# Fitting a nanobody to a rubrerythrin diiron-binding domain-containing protein

The target, a rubrerythrin diiron-binding domain-containing protein from Eubacteriales: MPKLTQKDILNNILKRAFDQEVQQKAKYAFLAGTVKDKRLIKIFKVFEHTAQSHIAELQQEMYNLDIK

The starting nanobody (VHH): EVQLVESGGRLVRTGGSLRLSCAASGRTFGIVAMGWFRQAPGKEREVVAAIAWISGRAWHADFVKGRFTISRDNAKNTVYLQMNSLKPEDTAVYYCAAVLDNDGTGDYYGYWGQGTQVTVSS

Computed backbone of the complex, before any changes:
């Protein structure tokens, strides 16, 4: 059986993290436009923006490591 | 300015499956997300699933994970909710909602459908 390399492990971790951030962004964008509570709207917009920043960082790192 | 038309809600048996549809029409440019809420009698409305419109990436609430799947068809401006392994506690009115980014300013605007009744019998 082939062993997983350190790059293979890193690839899996980064892809999972990226997928999770994109899912969270979708959730918070939807909630920010549909909830009525003004405090929650602000929180969800902040959470969406934070998720987008994480996506950008992960995209850059995956690009640097030649991960698709 | 955006109209949402839900369909597909009906009575089904426990363990059954059902697919809900929601078509958006009107000024649909700028949709950033669509998704589903549900509200059972005497309970607060709760978010079920959401999908980012451009990327197609989805989120599902933990209480439906593995049983419900949200998807979309961008060409038809339509979102779907495939509901499998239905339970009596899934009985609710299901509401489609769409979120638009008004003029790209980050001011989100939500539009809601009228709801479709899903009833799951024992």
């Amino acid at each position: 059986m082939p062993k997983l390399t350190q790059k293979d492990i890193l690839n899996n971790i980064l892809k999972r993290a990226f997928d999770q951030e994109v899912q969270q962004k979708a959730k918070y964008a939807f909630l920010a436009g549909t909830v009525k509570d003004k405090r929650l709207i602000k929180i969800f917009k902040v959470f969406e923006h934070t998720a987008q920043s994480h996506i950008a960082e992960l995209q850059q790192e995956m690009y640097n490591l030649d991960i698709k | 300015e955006v109209q949402l038309v839900e369909s597909g809600g009906r009575l089904v048996r426990t363990g059954g499956s059902l697919r809900l549809s929601c078509a958006a029409s009107g000024r649909t440019f700028g949709i950033v997300a669509m998704g589903w809420f549900r509200q059972a009698p005497g309970k607060e409305r709760e978010v079920v699933a959401a999908i980012a419109w451009i990327s197609g990436r989805a989120w599902h609430a933990d209480f439906v994970k593995g049983r419900f799947t949200i998807s979309r068809d961008n060409a038809k401006n339509t979102v779907y909710l495939q509901m499998n392994s239905l339970k009596p506690e899934d009985t609710a009115v299901y509401y489609c909602a769409a979120v638009l980014d008004n003029d790209g300013t980050g001011d989100y605007y939500g539009y809601w459908g009228q709801g479709t009744q899903v009833t799951v019998s024992s």

The site is helical and includes most of the target's V22 to T34 stretch, along with K45, E48 and H49. Numbering runs sequentially along each chain and follows no antibody scheme. All structures and binding effects here are computed predictions, not measurements. Each step mutates the current lead, the best design so far.

## Aromatic residues in the binder's loops

What does Y108N do in CDR3? The modelled interaction gets much weaker. The binder's Y108 lies against target A29, A32, G33, K45 and E48 and hydrogen-bonds to E48, whereas the asparagine variant has no reliable predicted placement. Asparagine can form hydrogen bonds, but it probably lacks the reach and broad surface of the ring. The starting design remains the current lead.

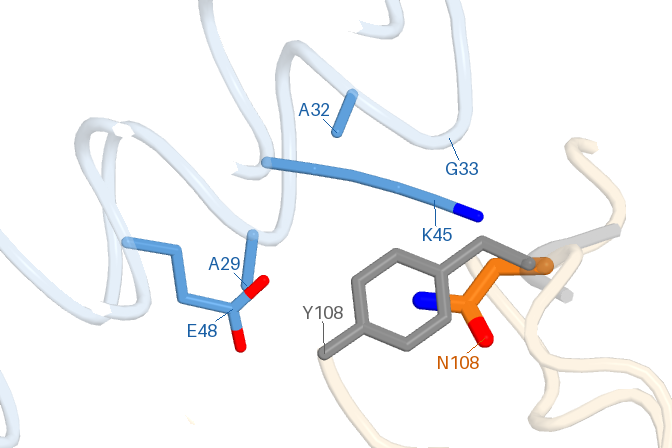
Y108N is shown with the old side chain in gray, the new one in orange, and target A29, A32, G33, K45 and E48 in blue. Dashes in these pictures mark polar contacts in a single prediction; the text follows the consensus of the predictions, so the two can differ.

How does W59G fare in CDR2? It is predicted to be very harmful and is dropped. The tryptophan rests on target Q23 and K27, whose side chains offer nonpolar stretches beneath their polar tips. With glycine, the binder's position becomes uncertain, plausibly because nothing is left to cover that surface.

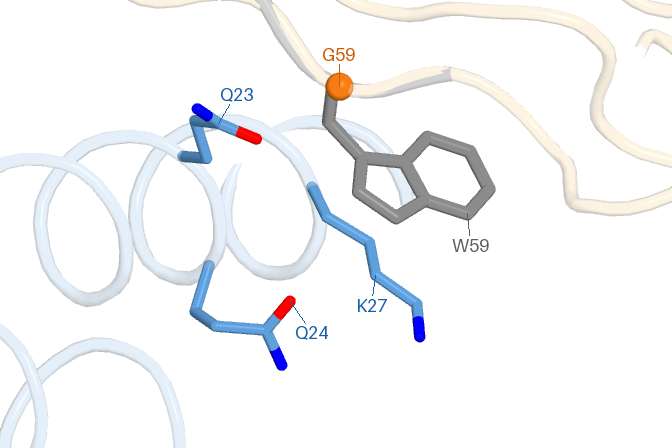
The W59G variant is laid onto the earlier design's pose beside target Q23, Q24 and K27.

## The helix face around target A26 and F30

What follows from A52I+A58G+A97I, which alters two CDR2 alanines and one in CDR3? The modelled interaction weakens, so all three alanines stay. Binder A52 touches target A26, binder A58 grazes target Q23, and binder A97 meets target F30. The variant cannot be placed with confidence. Branched isoleucines might crowd the helix, or glycine might loosen CDR2, but this step cannot separate those effects.

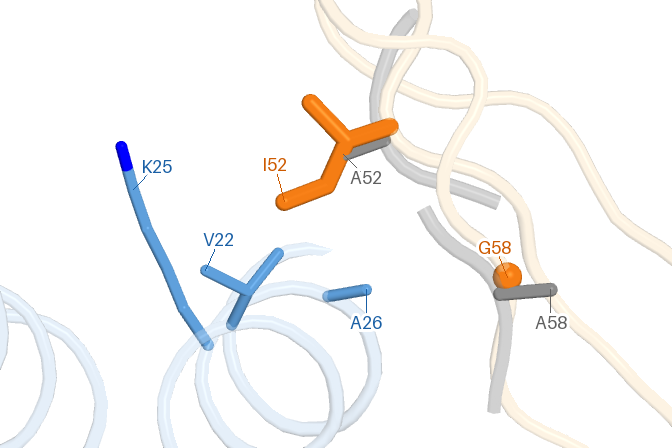
A52I and A58G appear with target V22, K25 and A26.

And A97F alone, at the base of CDR3? This mutation is predicted to be highly harmful and is not kept. The binder's A33, F37, V47, A50, A97 and V99 together surround target F30. No dependable pose emerges with phenylalanine, which suggests that the added ring takes up room the target's ring needs.

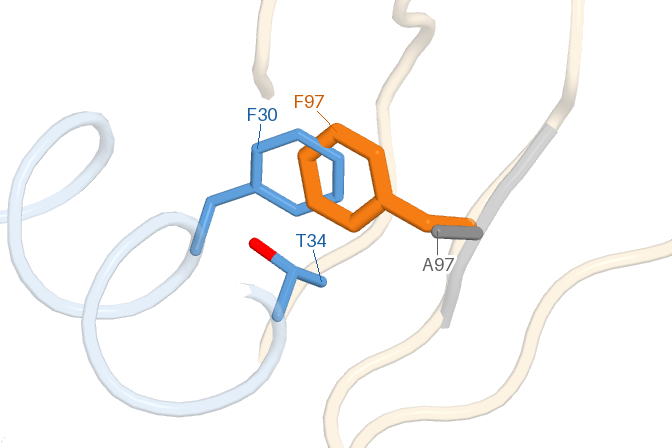
The A97F variant is superimposed on the earlier pose near target F30 and T34.

What is the effect of A52M in CDR2? The modelled interaction gets much stronger, and this variant becomes the current lead. Alanine reaches only target A26, while methionine also lies against target K25 and A29. Its long, flexible side chain probably follows the helix surface and buries area that alanine leaves open.

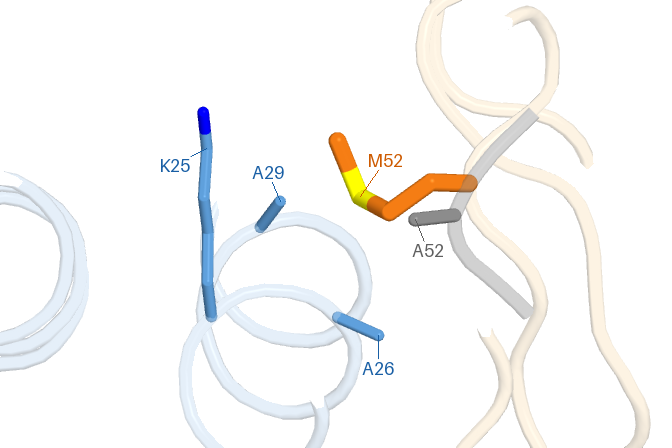
A52M is shown beside target K25, A26 and A29.

## CDR1 and the edges of the site

With M52 in place, how does V32K in CDR1 perform? It is predicted to be helpful and joins the current lead. Valine only brushes target A29, whereas lysine forms a salt bridge with target E48. Binder M52 loses its contact with target K25, and binder Y108 its contact with target A29, but the new charge pair appears to outweigh both losses.

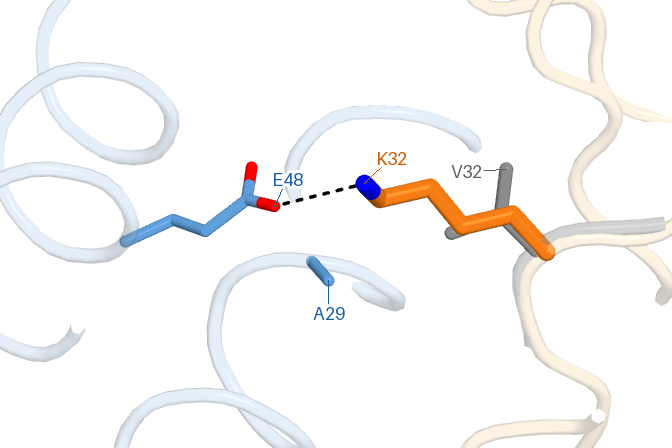
V32K is drawn with target A29 and E48.

Where does R57Y+G106R+G110I, spanning CDR2 and CDR3, leave the design? Its modelled interaction is far weaker, and the current lead stands. Binder R57, which pairs with target D19 in the starting design, now just rests on target V22. The backbones of binder G106 and G110 hydrogen-bond to target K45 and the backbone of target G33, respectively. The variant has no trustworthy pose. Bulky replacements for the glycines could distort CDR3, although the tyrosine may also contribute.

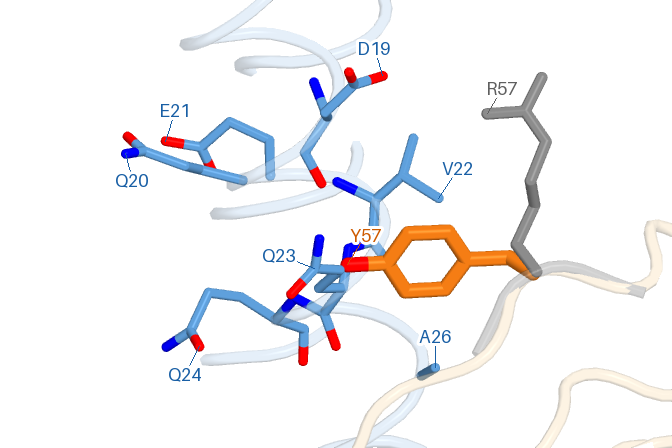
R57Y is shown with the variant laid onto the earlier pose, near target residues including D19, V22 and Q23.

What about M34I+R57L+A58T, in CDR1 and CDR2? The combination is predicted to be harmful and is set aside. Leucine keeps the arginine's contact with target V22. Binder position 34 still only skims target F30, as position 58 does target Q23 and A26. Elsewhere, binder F37 loses contact with target L31, but these small differences do not clearly explain the result.

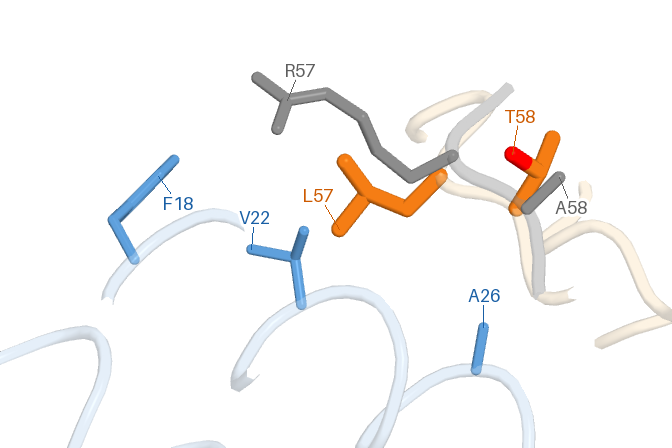
R57L and A58T appear beside target F18, V22 and A26.

## CDR2 along the target helix

How does M52Y compare with the current lead? The modelled interaction is about as strong, so the current lead is unchanged. Tyrosine keeps the methionine's contacts with target A26 and A29 and adds K25. Binder A33 also gains target A29, while binder F37 loses target L31. Either large side chain seems able to cover this patch, and extra contacts need not improve a prediction.

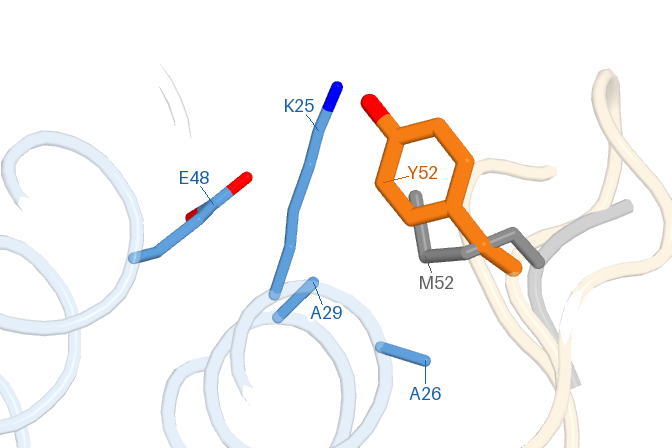
M52Y is shown with target K25, A26, A29 and E48.

What happens with M52Y+R57G+D101Y, which adds a second CDR2 mutation and one in CDR3? The modelled interaction gets stronger, and all three enter the current lead. Binder Y52 again covers target K25, A26 and A29, with the same shifts at binder A33 and F37. Binder G57 only grazes target V22 and A26, and position 101 has no consistent target contact before or after. Since M52Y alone is neutral, the gain probably involves one or both of its partners, though the contacts do not show how.

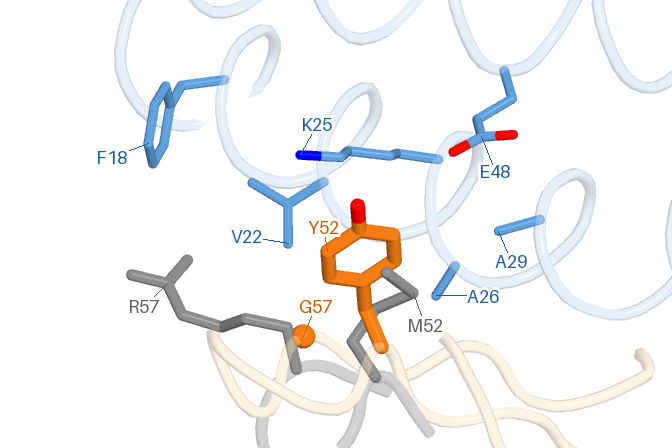
M52Y and R57G are drawn with target F18, V22, K25, A26, A29 and E48.

## The contacts with target E48 and K27

What does K32I do in CDR1? It is predicted to be harmful, so lysine stays. The salt bridge to target E48 disappears, and isoleucine, like the original valine, hardly reaches target A29. Both branched hydrophobic residues fare worse than lysine, which supports the inference that reach and positive charge matter here.

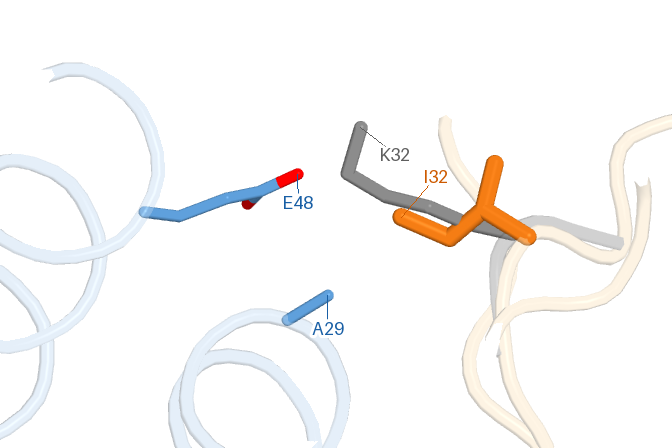
K32I appears next to target A29 and E48.

How does the design respond to W59T in CDR2? The modelled interaction becomes much weaker, and tryptophan is retained. Its ring system covers target Q23 and K27, while the threonine variant finds no convincing placement. Threonine fares poorly just as glycine does, so lost surface is a likelier explanation than backbone flexibility alone.

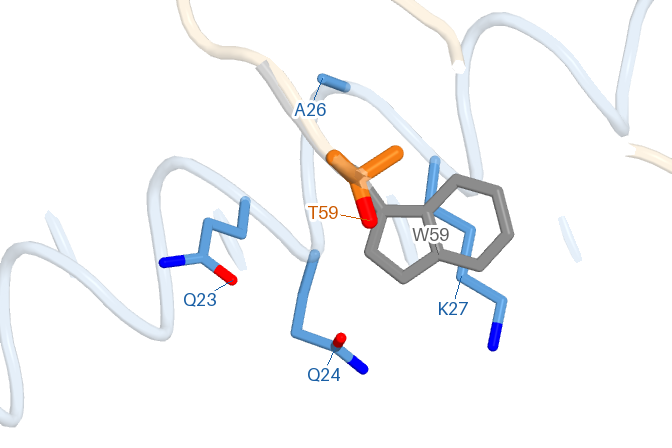
The W59T variant is overlaid on the earlier pose with target Q23, Q24, A26 and K27.

## The pocket for target F30 and the surrounding loops

What comes of A33V+G57S+Y109D, one mutation in each CDR? The set is predicted to be harmful and is not carried forward. Valine touches target A29 and F30 as alanine does. Binder position 57 stays at the fringe of target V22 and A26, and position 109 at the fringe of target G33. Binder Y52 even gains a hydrogen bond to target E48. The contacts therefore do not account for the decline, and no single mutation can be blamed.

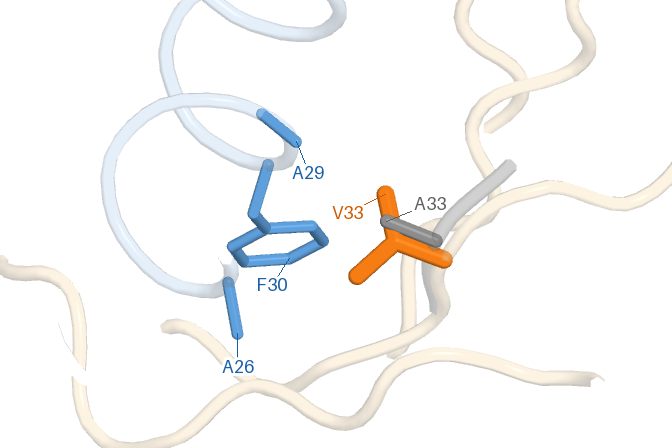
A33V is shown against target A26, A29 and F30.

What if Y101D restores the original CDR3 aspartate? The reversal is predicted to be harmless but brings no gain, so the current lead keeps Y101. Neither residue touches the target consistently. This points to R57G as the likely source of the gain from M52Y+R57G+D101Y, perhaps in concert with Y52, although R57G is not tested alone.

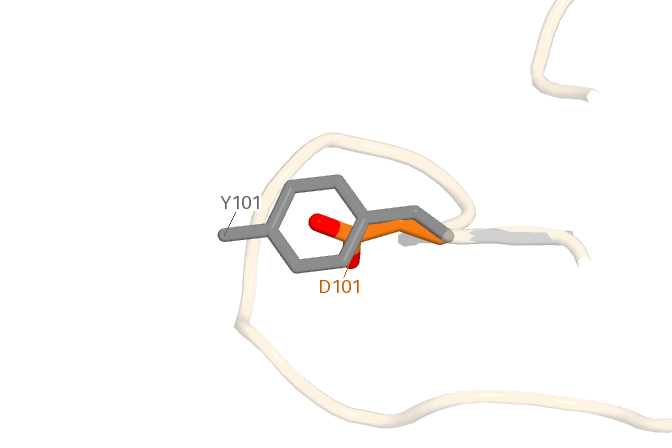
Y101D is shown with no target residue close enough to be drawn.

How does A33Y+W59D+A97W, again spread over all three CDRs, turn out? The modelled interaction gets far weaker, and none of the mutations is kept. In the current lead, binder A33 touches target A29 and F30, binder A97 also meets F30, and binder W59 covers target Q23 and K27. The variant's binding position is unresolved. A crowded pocket and a missing tryptophan would both fit earlier steps, but their shares are unknown.

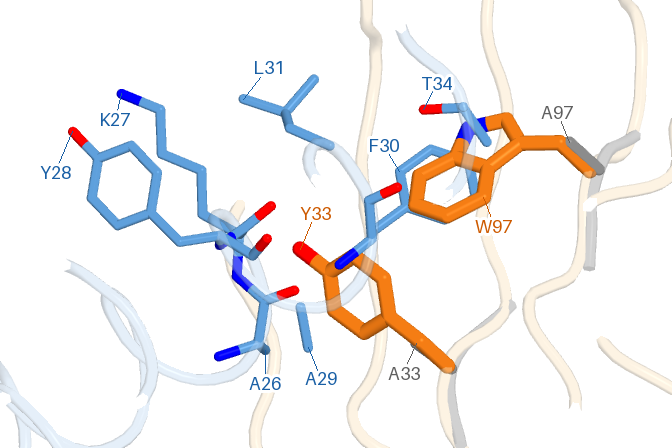
A33Y and A97W are shown with the variant laid onto the earlier pose, near target residues including A29, F30 and T34.

What does A58T do by itself in CDR2? The modelled interaction is essentially unchanged, and alanine stays. Both residues make only glancing contact with target Q23 and A26. This tolerance suggests that the cost of M34I+R57L+A58T comes from its other mutations, though the surrounding sequence now differs.

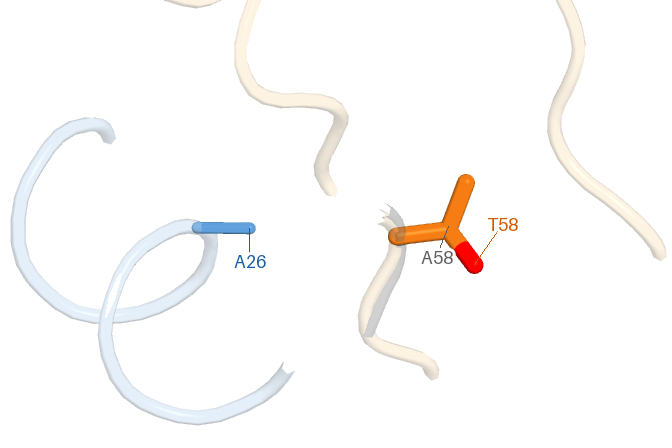
A58T is drawn beside target A26.

What is the result of A50G, also in CDR2? It is predicted to be very harmful, and the current lead keeps A50. The alanine's methyl group presses against target F30, whereas glycine only skims target A26 and F30. Removing that one carbon probably leaves a gap in the pocket and may also loosen the backbone.

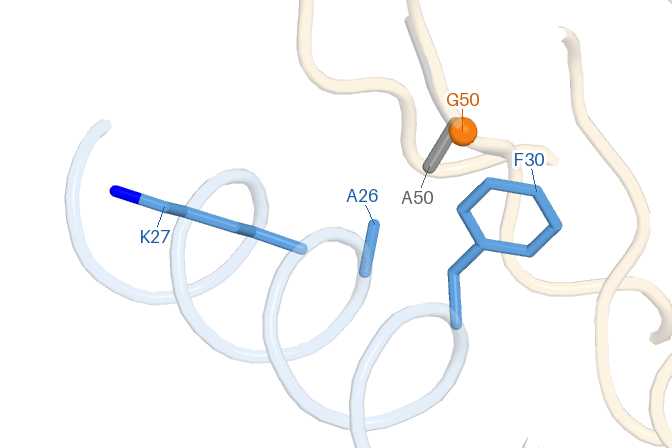
A50G appears with target A26, K27 and F30.

## The whole interface

The best design overall carries V32K+A52Y+R57G+D101Y, and its modelled interaction is much stronger than that of the start, with a confidently predicted interface.

Its sequence: EVQLVESGGRLVRTGGSLRLSCAASGRTFGIKAMGWFRQAPGKEREVVAAIYWISGGAWHADFVKGRFTISRDNAKNTVYLQMNSLKPEDTAVYYCAAVLYNDGTGDYYGYWGQGTQVTVSS

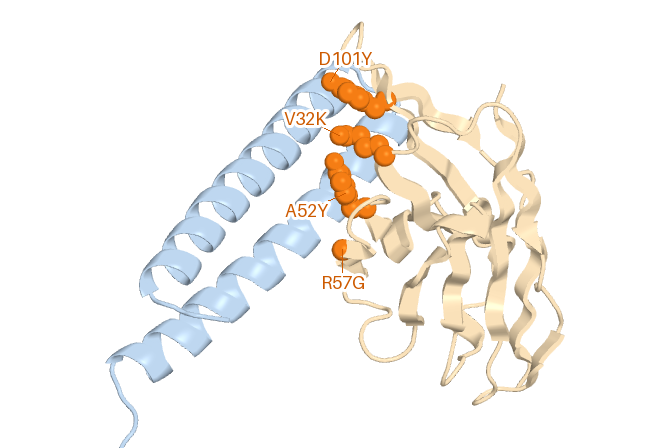
The final complex shows the target in pale blue and the binder in pale orange, with side chains that differ from the start as orange spheres.

The predictions favor a close hydrophobic fit around target F30, built from binder A33, F37, V47, A50, A97 and V99, with framework W112 against target T34. Alanine is preferred to glycine at binder position 50 and to phenylalanine at 97, so the pocket seems to tolerate neither a gap nor crowding. Around it, the predictions favor large aromatics: binder W59 over target Q23 and K27, and binder Y108 spanning target A32, G33, K45 and E48.

They also favor methionine or tyrosine at binder position 52 to cover the helix near target A26 and A29, and lysine at 32 to pair with target E48. With less certainty, because the evidence comes from combined mutations, they favor glycine at binder position 57 and keeping G106 and G110, whose backbones hydrogen-bond to the target. Binder positions 58 and 101 accept the single swaps tried. The changes the predictions most clearly warn against are shrinking binder W59 or Y108, giving up the charge pair at 32, and hollowing out or overfilling the pocket for target F30.